How does a small protein hold on to a site where oily side chains lie among charged and polar ones? The glutaredoxin-like domain-containing protein PA3033, from Actinomycetota, offers phenylalanines, leucines and an isoleucine alongside a histidine and a glutamate. A binder must cover the greasy surface without leaving the polar groups short of partners.

The target sequence is: MKIVIYGKPGCHLCDDARAVLERVGAPFEEIDITTDDALHAAYLERIPVIAIDGEEHFEFFVDEAALRALLSKVALDEDRRARSHGG

The starting minibinder, 65 residues long, is: PSAREMIEAYPDDESNIIGVVKQFINEGGDDLEEAKWVKEQLEKNVPGVSKRIINKIDALIKKLQ

In silico complex, binder last:
């Protein structure tokens, strides 16, 4: 499971999203969209964006309960795939 | 909370204003005066915002009139 936050410095909602992930205790990476013109153009009017395994699941506002439920579902699906391929 | 309350939490944050306006549109906001007010916040405090979101809030305002 790989969690990424797309954001930028000075973004209050991005700070709020980071705080949610820290409370949940899930490891995550942050990408500063100002470091790349293509990222900036793609994300400037959508940040923060939270992607899990390359799929975007949240933008702007991150509900902690919804995030916890989603991470539990992703973890269960990974366990099921591991058991299916563990042969 | 209302769109006004959400914008007023971070009234100078462009992402917050954009996010609240998009949420208001997506949730089918039905208050004409509130729709006009959130558009004003967007125009005042997010200079250079794309026409796409302006067109969406304008379409909602027209529908409510």
């Amino acid at each position: 499971m790989k969690i990424v936050i797309y954001g930028k410095p000075g973004c209050h909602l991005c700070d709020d999203a980071r705080a949610v992930l820290e409370r949940v205790g899930a490891p995550f990476e942050e990408i500063d969209i100002t470091t790349d013109d293509a990222l900036h153009a793609a994300y400037l009017e959508r940040i923060p964006v939270i992607a899990i395994d390359g799929e975007e699941h949240f933008e702007f506002f991150v509900d902690e309960a919804a995030l916890r439920a989603l991470l539990s579902k992703v973890a269960l699906d990974e366990d099921r795939r591991a058991r299916s391929h563990g042969g | 909370p209302s769109a006004r309350e959400m914008i007023e939490a971070y009234p100078d944050d462009e992402s917050n204003i954009i996010g609240v306006v998009k949420q208001f549109i997506n949730e089918g906001g039905d208050d004409l005066e509130e729709a006009k007010w959130v558009k004003e916040q967007l125009e005042k405090n997010v200079p250079g915002v794309s026409k796409r979101i302006i067109n969406k809030i304008d379409a909602l305002i027209k529908k409510l009139q």

Nothing here is measured: every structure and every effect on binding is a model's prediction.

At the outset, the binder's Tyr10 and Asp13, in a loop, meet the target's His12. Along binder helix 2, Ser15, Asn16, Ile18 and Lys22 reach the target's Ile47, Leu13, Glu45 and Phe60, respectively. Binder Met6 rests on target Phe61, and binder Ser50 hydrogen-bonds to target Glu45. Each candidate is built from the best design so far, called the parent.

I need a binder at least as good as the parent. Does D13N/I18M/K22H clear that bar?

No, it is predicted to fall far short. The swaps alter the binder's Asp13, which hydrogen-bonds to the backbone of target His12, and both residues that lean on target Phe60. No reliable bound arrangement emerges, and the blame cannot be divided.

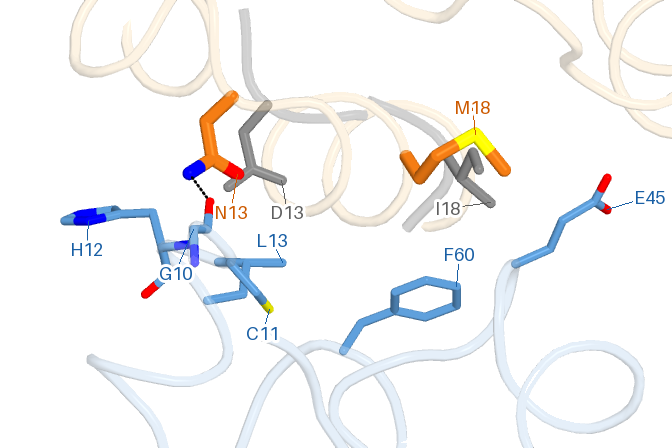
D13N and I18M near the target's His12, Glu45 and Phe60, with old side chains gray, new ones orange and target residues blue. These views use one predicted model apiece and draw its polar contacts as dashes; the text goes by what most predictions agree on, which may be fewer bonds.

Is Y10W/D13W/G48M a poorer binder than the parent?

Yes, a far poorer one in the prediction, with no dependable placement. Tryptophans replace both binder residues lying against target His12 and may crowd it, while methionine replaces a glycine that only grazes target Glu45.

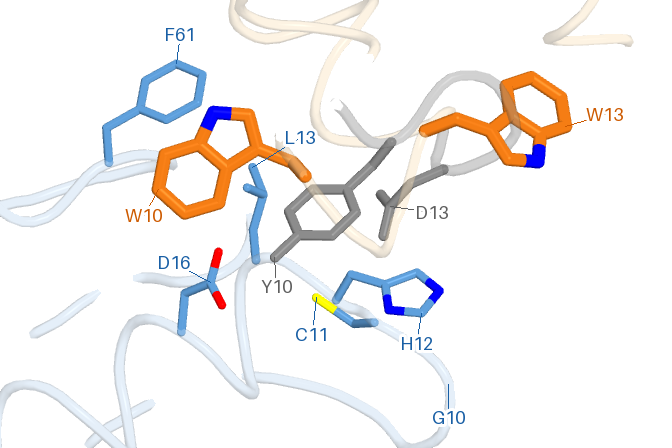
Y10W and D13W, overlaid on the parent's pose, by the target's His12, Leu13 and Asp16.

Could S15M/N16V/I18F cost the binder some of its grip?

Yes, the modelled grip loosens greatly. Methionine lacks the hydroxyl of binder Ser15, which hydrogen-bonds to the backbone of target Ile47, and the side chains facing target Leu13 and Phe60 change too. Extra bulk may be responsible, but the complex is too uncertain to tell.

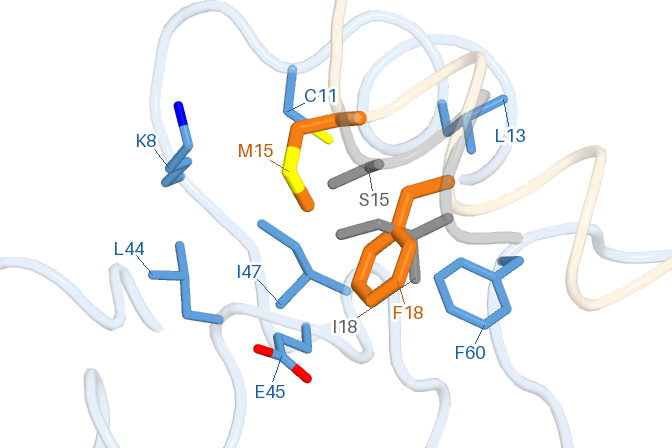
S15M and I18F with the target's Glu45, Ile47 and Phe60.

Does K22M/Q23R at least match the parent?

Yes, and it is predicted to surpass it by far, becoming the new parent. Binder Met22 lies on target Phe60 as lysine did, but without a charge, which plausibly suits the oily ring. Binder Arg23 settles against target Phe61, which glutamine hardly reached, and binder Ile53 now meets target Glu45. The pair wins even though binder Tyr10 lets go of target Leu13 and Asp16, and binder Ser15 loses its hydrogen bond.

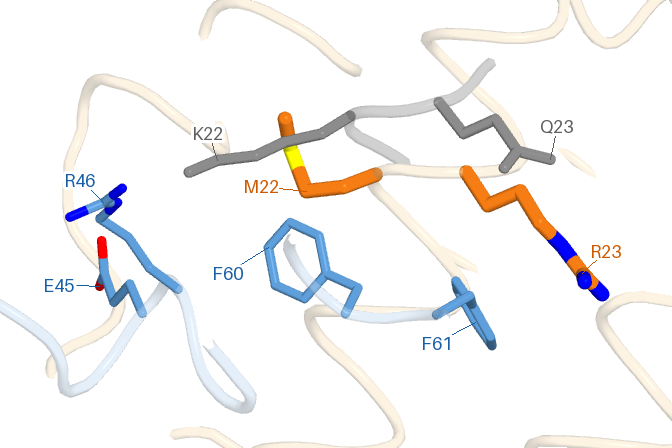
K22M and Q23R beside the target's Phe60 and Phe61.

Is E14P/N16H a weaker binder than the parent?

No, it is computed to be about equivalent, so the parent stays. Binder position 14 makes no lasting contact either way, and histidine at 16 skims target Leu13 just as asparagine does. An extra hydrogen bond from binder Asp13 to target His12 brings no evident gain.

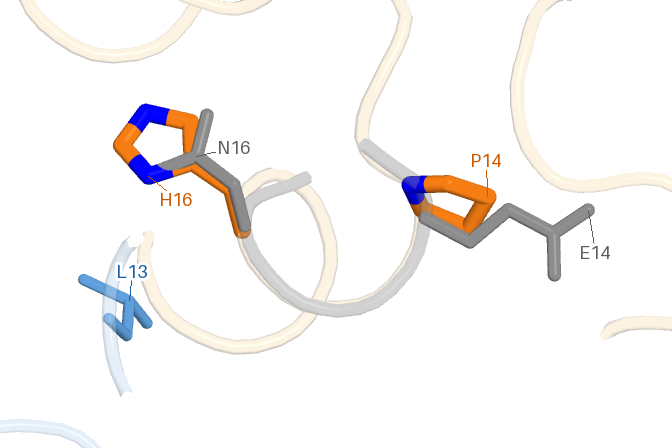
N16H and E14P with the target's Leu13.

Could S15V/V20M/S50Y loosen the binder's hold?

Yes, the predicted hold weakens sharply, and no trustworthy complex forms. In the parent, binder Ser15 touches target Ile47, binder Val20 brushes target Phe61, and binder Ser50 bonds to target Glu45 through backbone and side chain. All three replacements are larger and may not fit together.

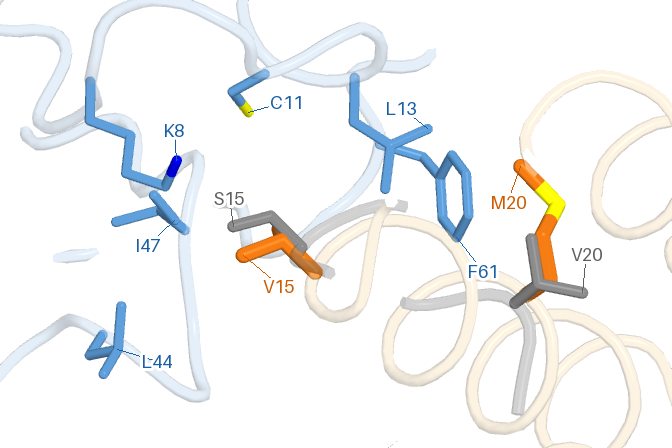
S15V and V20M near the target's Ile47 and Phe61.

Is M22K/N26D/V49A at least as good as the parent?

No, it is expected to fall far below it. Binder Lys22 still reaches target Phe60, but binder Ile53 leaves target Glu45. Binder positions 26 and 49 have little or no contact before or after, so suspicion falls on the restored lysine, though it is not tested alone.

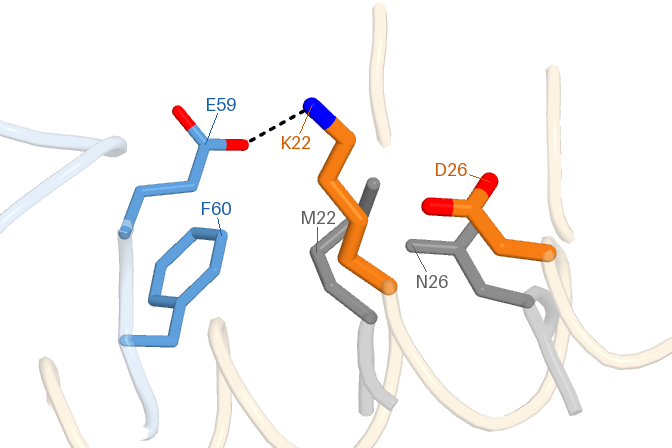
M22K and N26D beside the target's Glu59 and Phe60.

Does E8L/V38L/K39R make a poorer binder?

No, the model makes it a better one, and all three swaps are carried forward. They sit in binder helices 1 and 3, with no steady hold on the target before or after, so the contacts do not explain the gain.

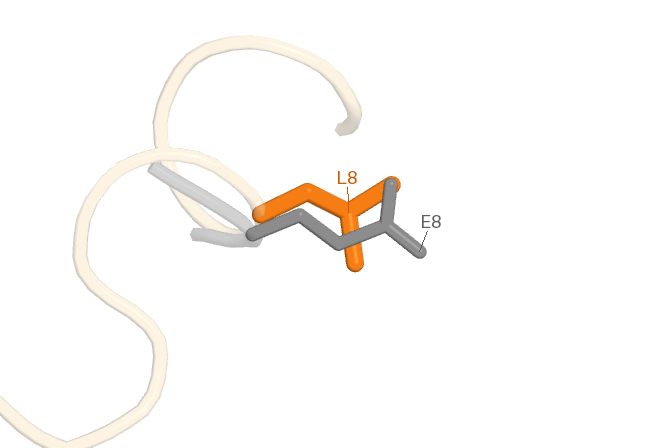
E8L, with no target residue close enough to draw.

Could Y10T/D13Y/G19V cost the binder some grip?

Yes, a great deal by prediction, leaving its position unresolved. Both binder residues holding target His12 change. Binder Gly19 also lies just within reach of target Leu13, Phe60 and Phe61, where a valine may wedge the surfaces apart.

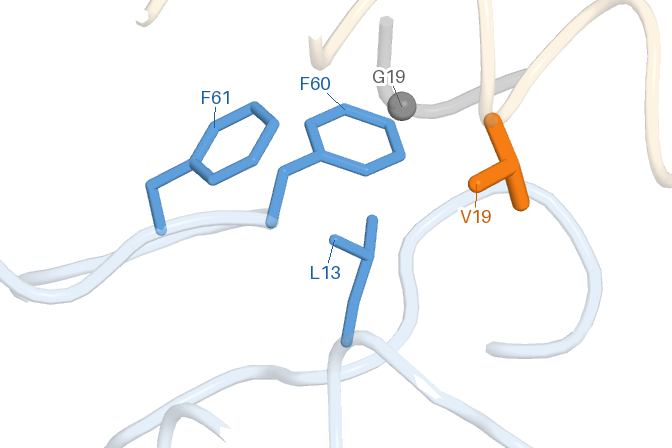
G19V among the target's Leu13, Phe60 and Phe61.

Does Y10W/S50P meet the parent's standard?

No, it misses by a wide computed margin. Binder Trp10 keeps tyrosine's contact with target His12. Binder Pro50, however, has neither a hydroxyl nor a backbone NH, and merely rests against target Glu45, which also loses binder Ile53. The missing hydrogen bonds are a likely cause.

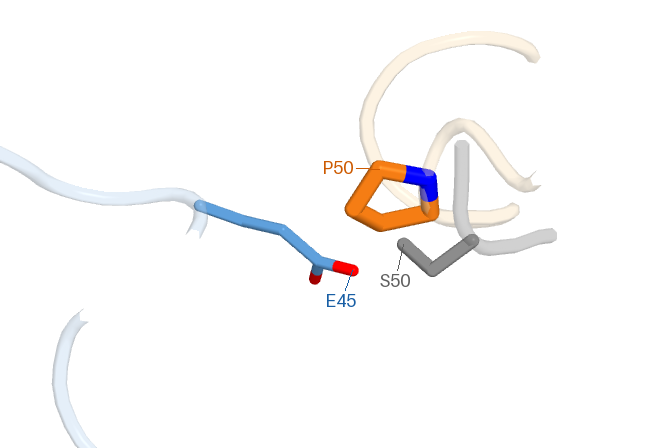
S50P beside the target's Glu45.

Is E14P/N16L/V20N a poorer binder than the parent?

No, it is predicted to bind better, and it takes over as parent. Binder Leu16 nestles against target Leu13, which asparagine only skimmed, and binder Asp13 gains a hydrogen bond to target His12. Binder Pro14 stays clear of the target, and binder Asn20 only brushes target Phe61. Since E14P brought no gain alongside N16H, the oily pairing of leucines is a plausible explanation.

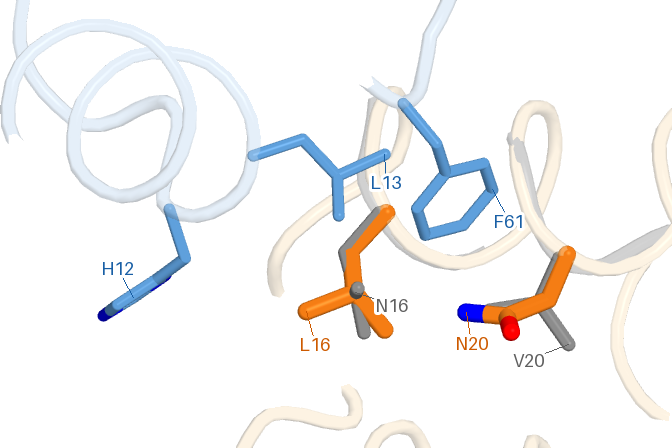
N16L and V20N with the target's His12, Leu13 and Phe61.

Might L16Y/N20V weaken the grip?

Yes, the modelled grip slackens greatly. Binder Tyr16 touches target His12 as well as Leu13, while binder position 20 stays at the fringe of target Phe61. Wider contact is no guarantee: the ring may fit worse than leucine, or binder Asn20 may matter in a way its contacts do not show.

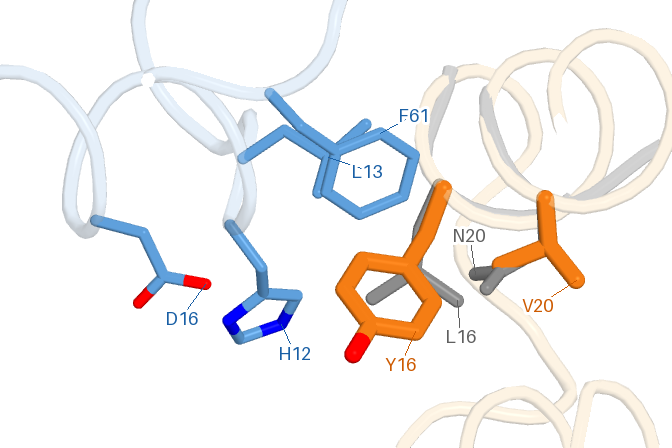
L16Y and N20V near the target's His12, Leu13 and Phe61.

Does P1M/D30T/V49A clear the bar the parent sets?

No, it is predicted to fall short. Binder loop positions 1 and 30 have no regular partner on the target, and 49 only grazes target Glu45 with either side chain. The contacts leave this loss unexplained.

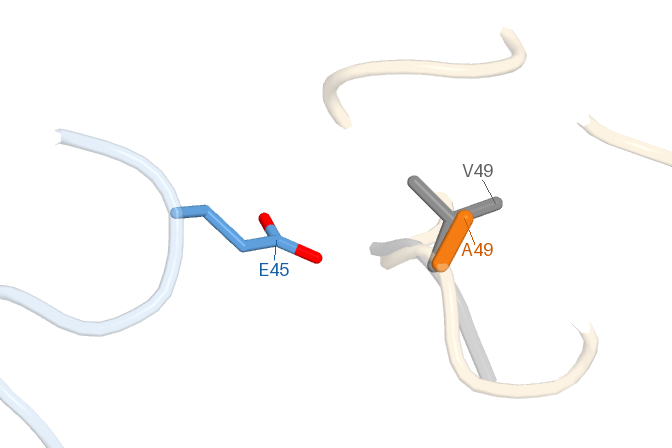
V49A beside the target's Glu45.

Does L16V/S50Q bind less well than the parent?

Yes, it is computed to be poorer. Binder Val16 still meets target Leu13. Binder Gln50 keeps the backbone hydrogen bond to target Glu45 but lacks serine's side-chain bond. Binder Asp13 also drops a bond to target His12, and binder Ser15 leaves target Ile47, so several losses may add up.

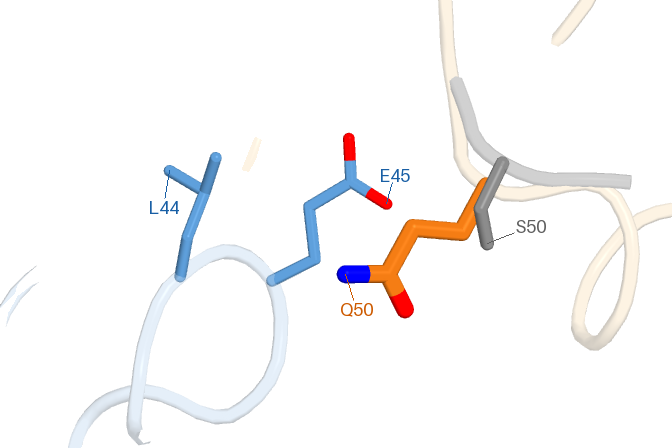
S50Q with the target's Leu44 and Glu45.

Could M6I/Y10H/D13N cost the binder some of its hold?

Yes, the predicted loss is large, with no convincing bound structure. The swaps alter binder Met6, on target Phe61, and both partners of target His12. Asparagine keeps aspartate's shape but not its charge, which may matter beside that histidine.

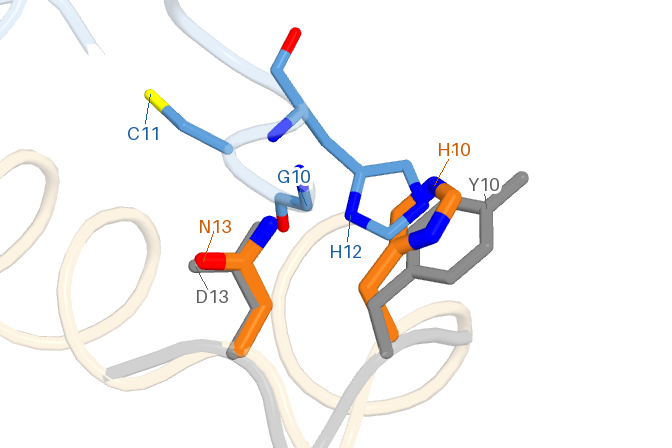
D13N and Y10H, overlaid on the parent's pose, by the target's Gly10, Cys11 and His12.

Can Y10R/I18V/R52K keep level with the parent?

No, it trails far behind in the model. Binder Arg10 adds a hydrogen bond to target His12, which binder Leu16 now touches too. But the shorter binder Val18 keeps target Phe60 while losing Glu45, binder Lys52 gives up arginine's faint touch on that glutamate, and binder Ser15 leaves target Ile47. Those losses seem to outweigh the gains.

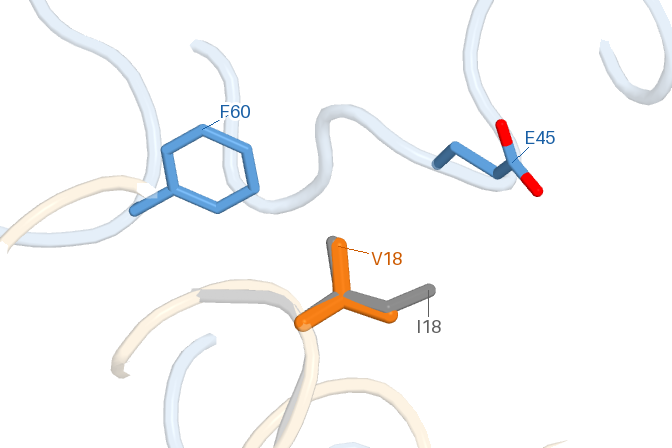
I18V with the target's Glu45 and Phe60.

Is D13Q/R23M/S50L a poorer binder than the parent?

Yes, it is expected to be far poorer, and it cannot be placed with confidence. The replaced residues hold the target's His12, Phe61 and Glu45, respectively, so separate parts of the interface are probably disturbed at once.

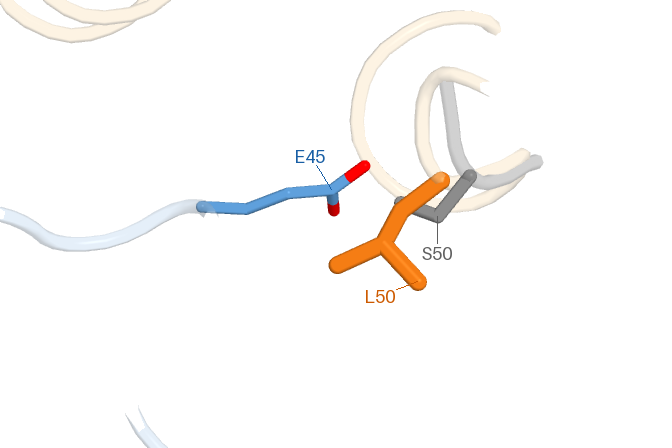
S50L, overlaid on the parent's pose, beside the target's Glu45.

Could Y10Q/M22K/R52S loosen the grip?

Yes, the computed grip is much looser. Binder Gln10 adds a hydrogen bond to target His12, and binder Lys22 stays on target Phe60. Yet binder positions 52 and 53 part from target Glu45, and binder Ser15 from target Ile47. Lysine at 22 again accompanies a large loss, suggesting that methionine suits this spot better.

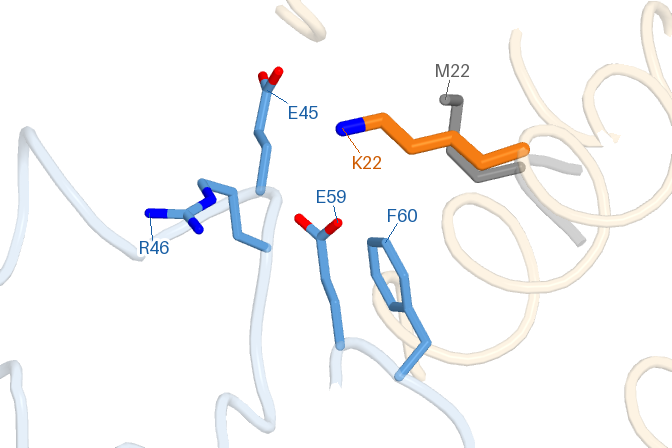
M22K near the target's Glu45, Glu59 and Phe60.

Which design comes out best overall?

It is the one carrying E8L/E14P/N16L/V20N/K22M/Q23R/V38L/K39R, predicted to bind far better than the start, with a confidently modelled interface.

Its sequence is: PSAREMILAYPDDPSLIIGNVMRFINEGGDDLEEAKWLREQLEKNVPGVSKRIINKIDALIKKLQ

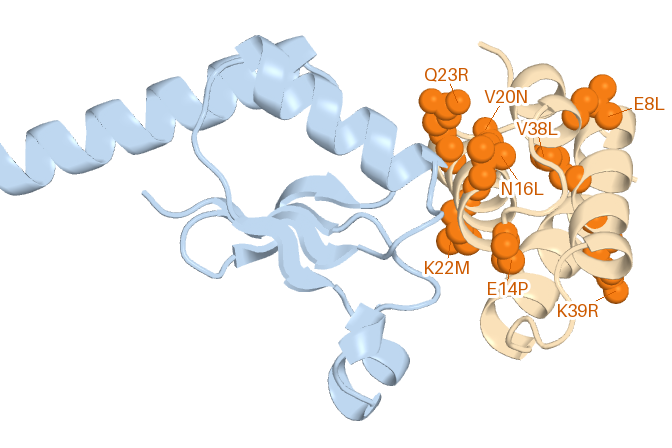
The whole final complex, with the target pale blue, the binder pale orange and side chains that differ from the start as orange spheres.

What does this target want from a binder?

The predictions favor uncharged, medium-sized oily side chains over its hydrophobic residues: binder Leu16 on target Leu13, binder Ile18 and Met22 on target Phe60, and binder Met6 on target Phe61, joined there by the binder's long Arg23. They also favor short hydrogen-bonding partners for its polar groups. Binder Asp13 holds target His12 with binder Tyr10 alongside, and binder Ser50 holds target Glu45, supported by the binder's Ile18 and Ile53. Small residues appear to suit binder position 15, against target Ile47, and binder position 19.

The predictions disfavor lysine at binder position 22, added bulk at 15 or 19, tyrosine at 16, and the replacements tried for the binder's Tyr10, Asp13, Ile18 and Ser50. Because the swaps come in groups, each of these preferences is an inference from how the combinations fare.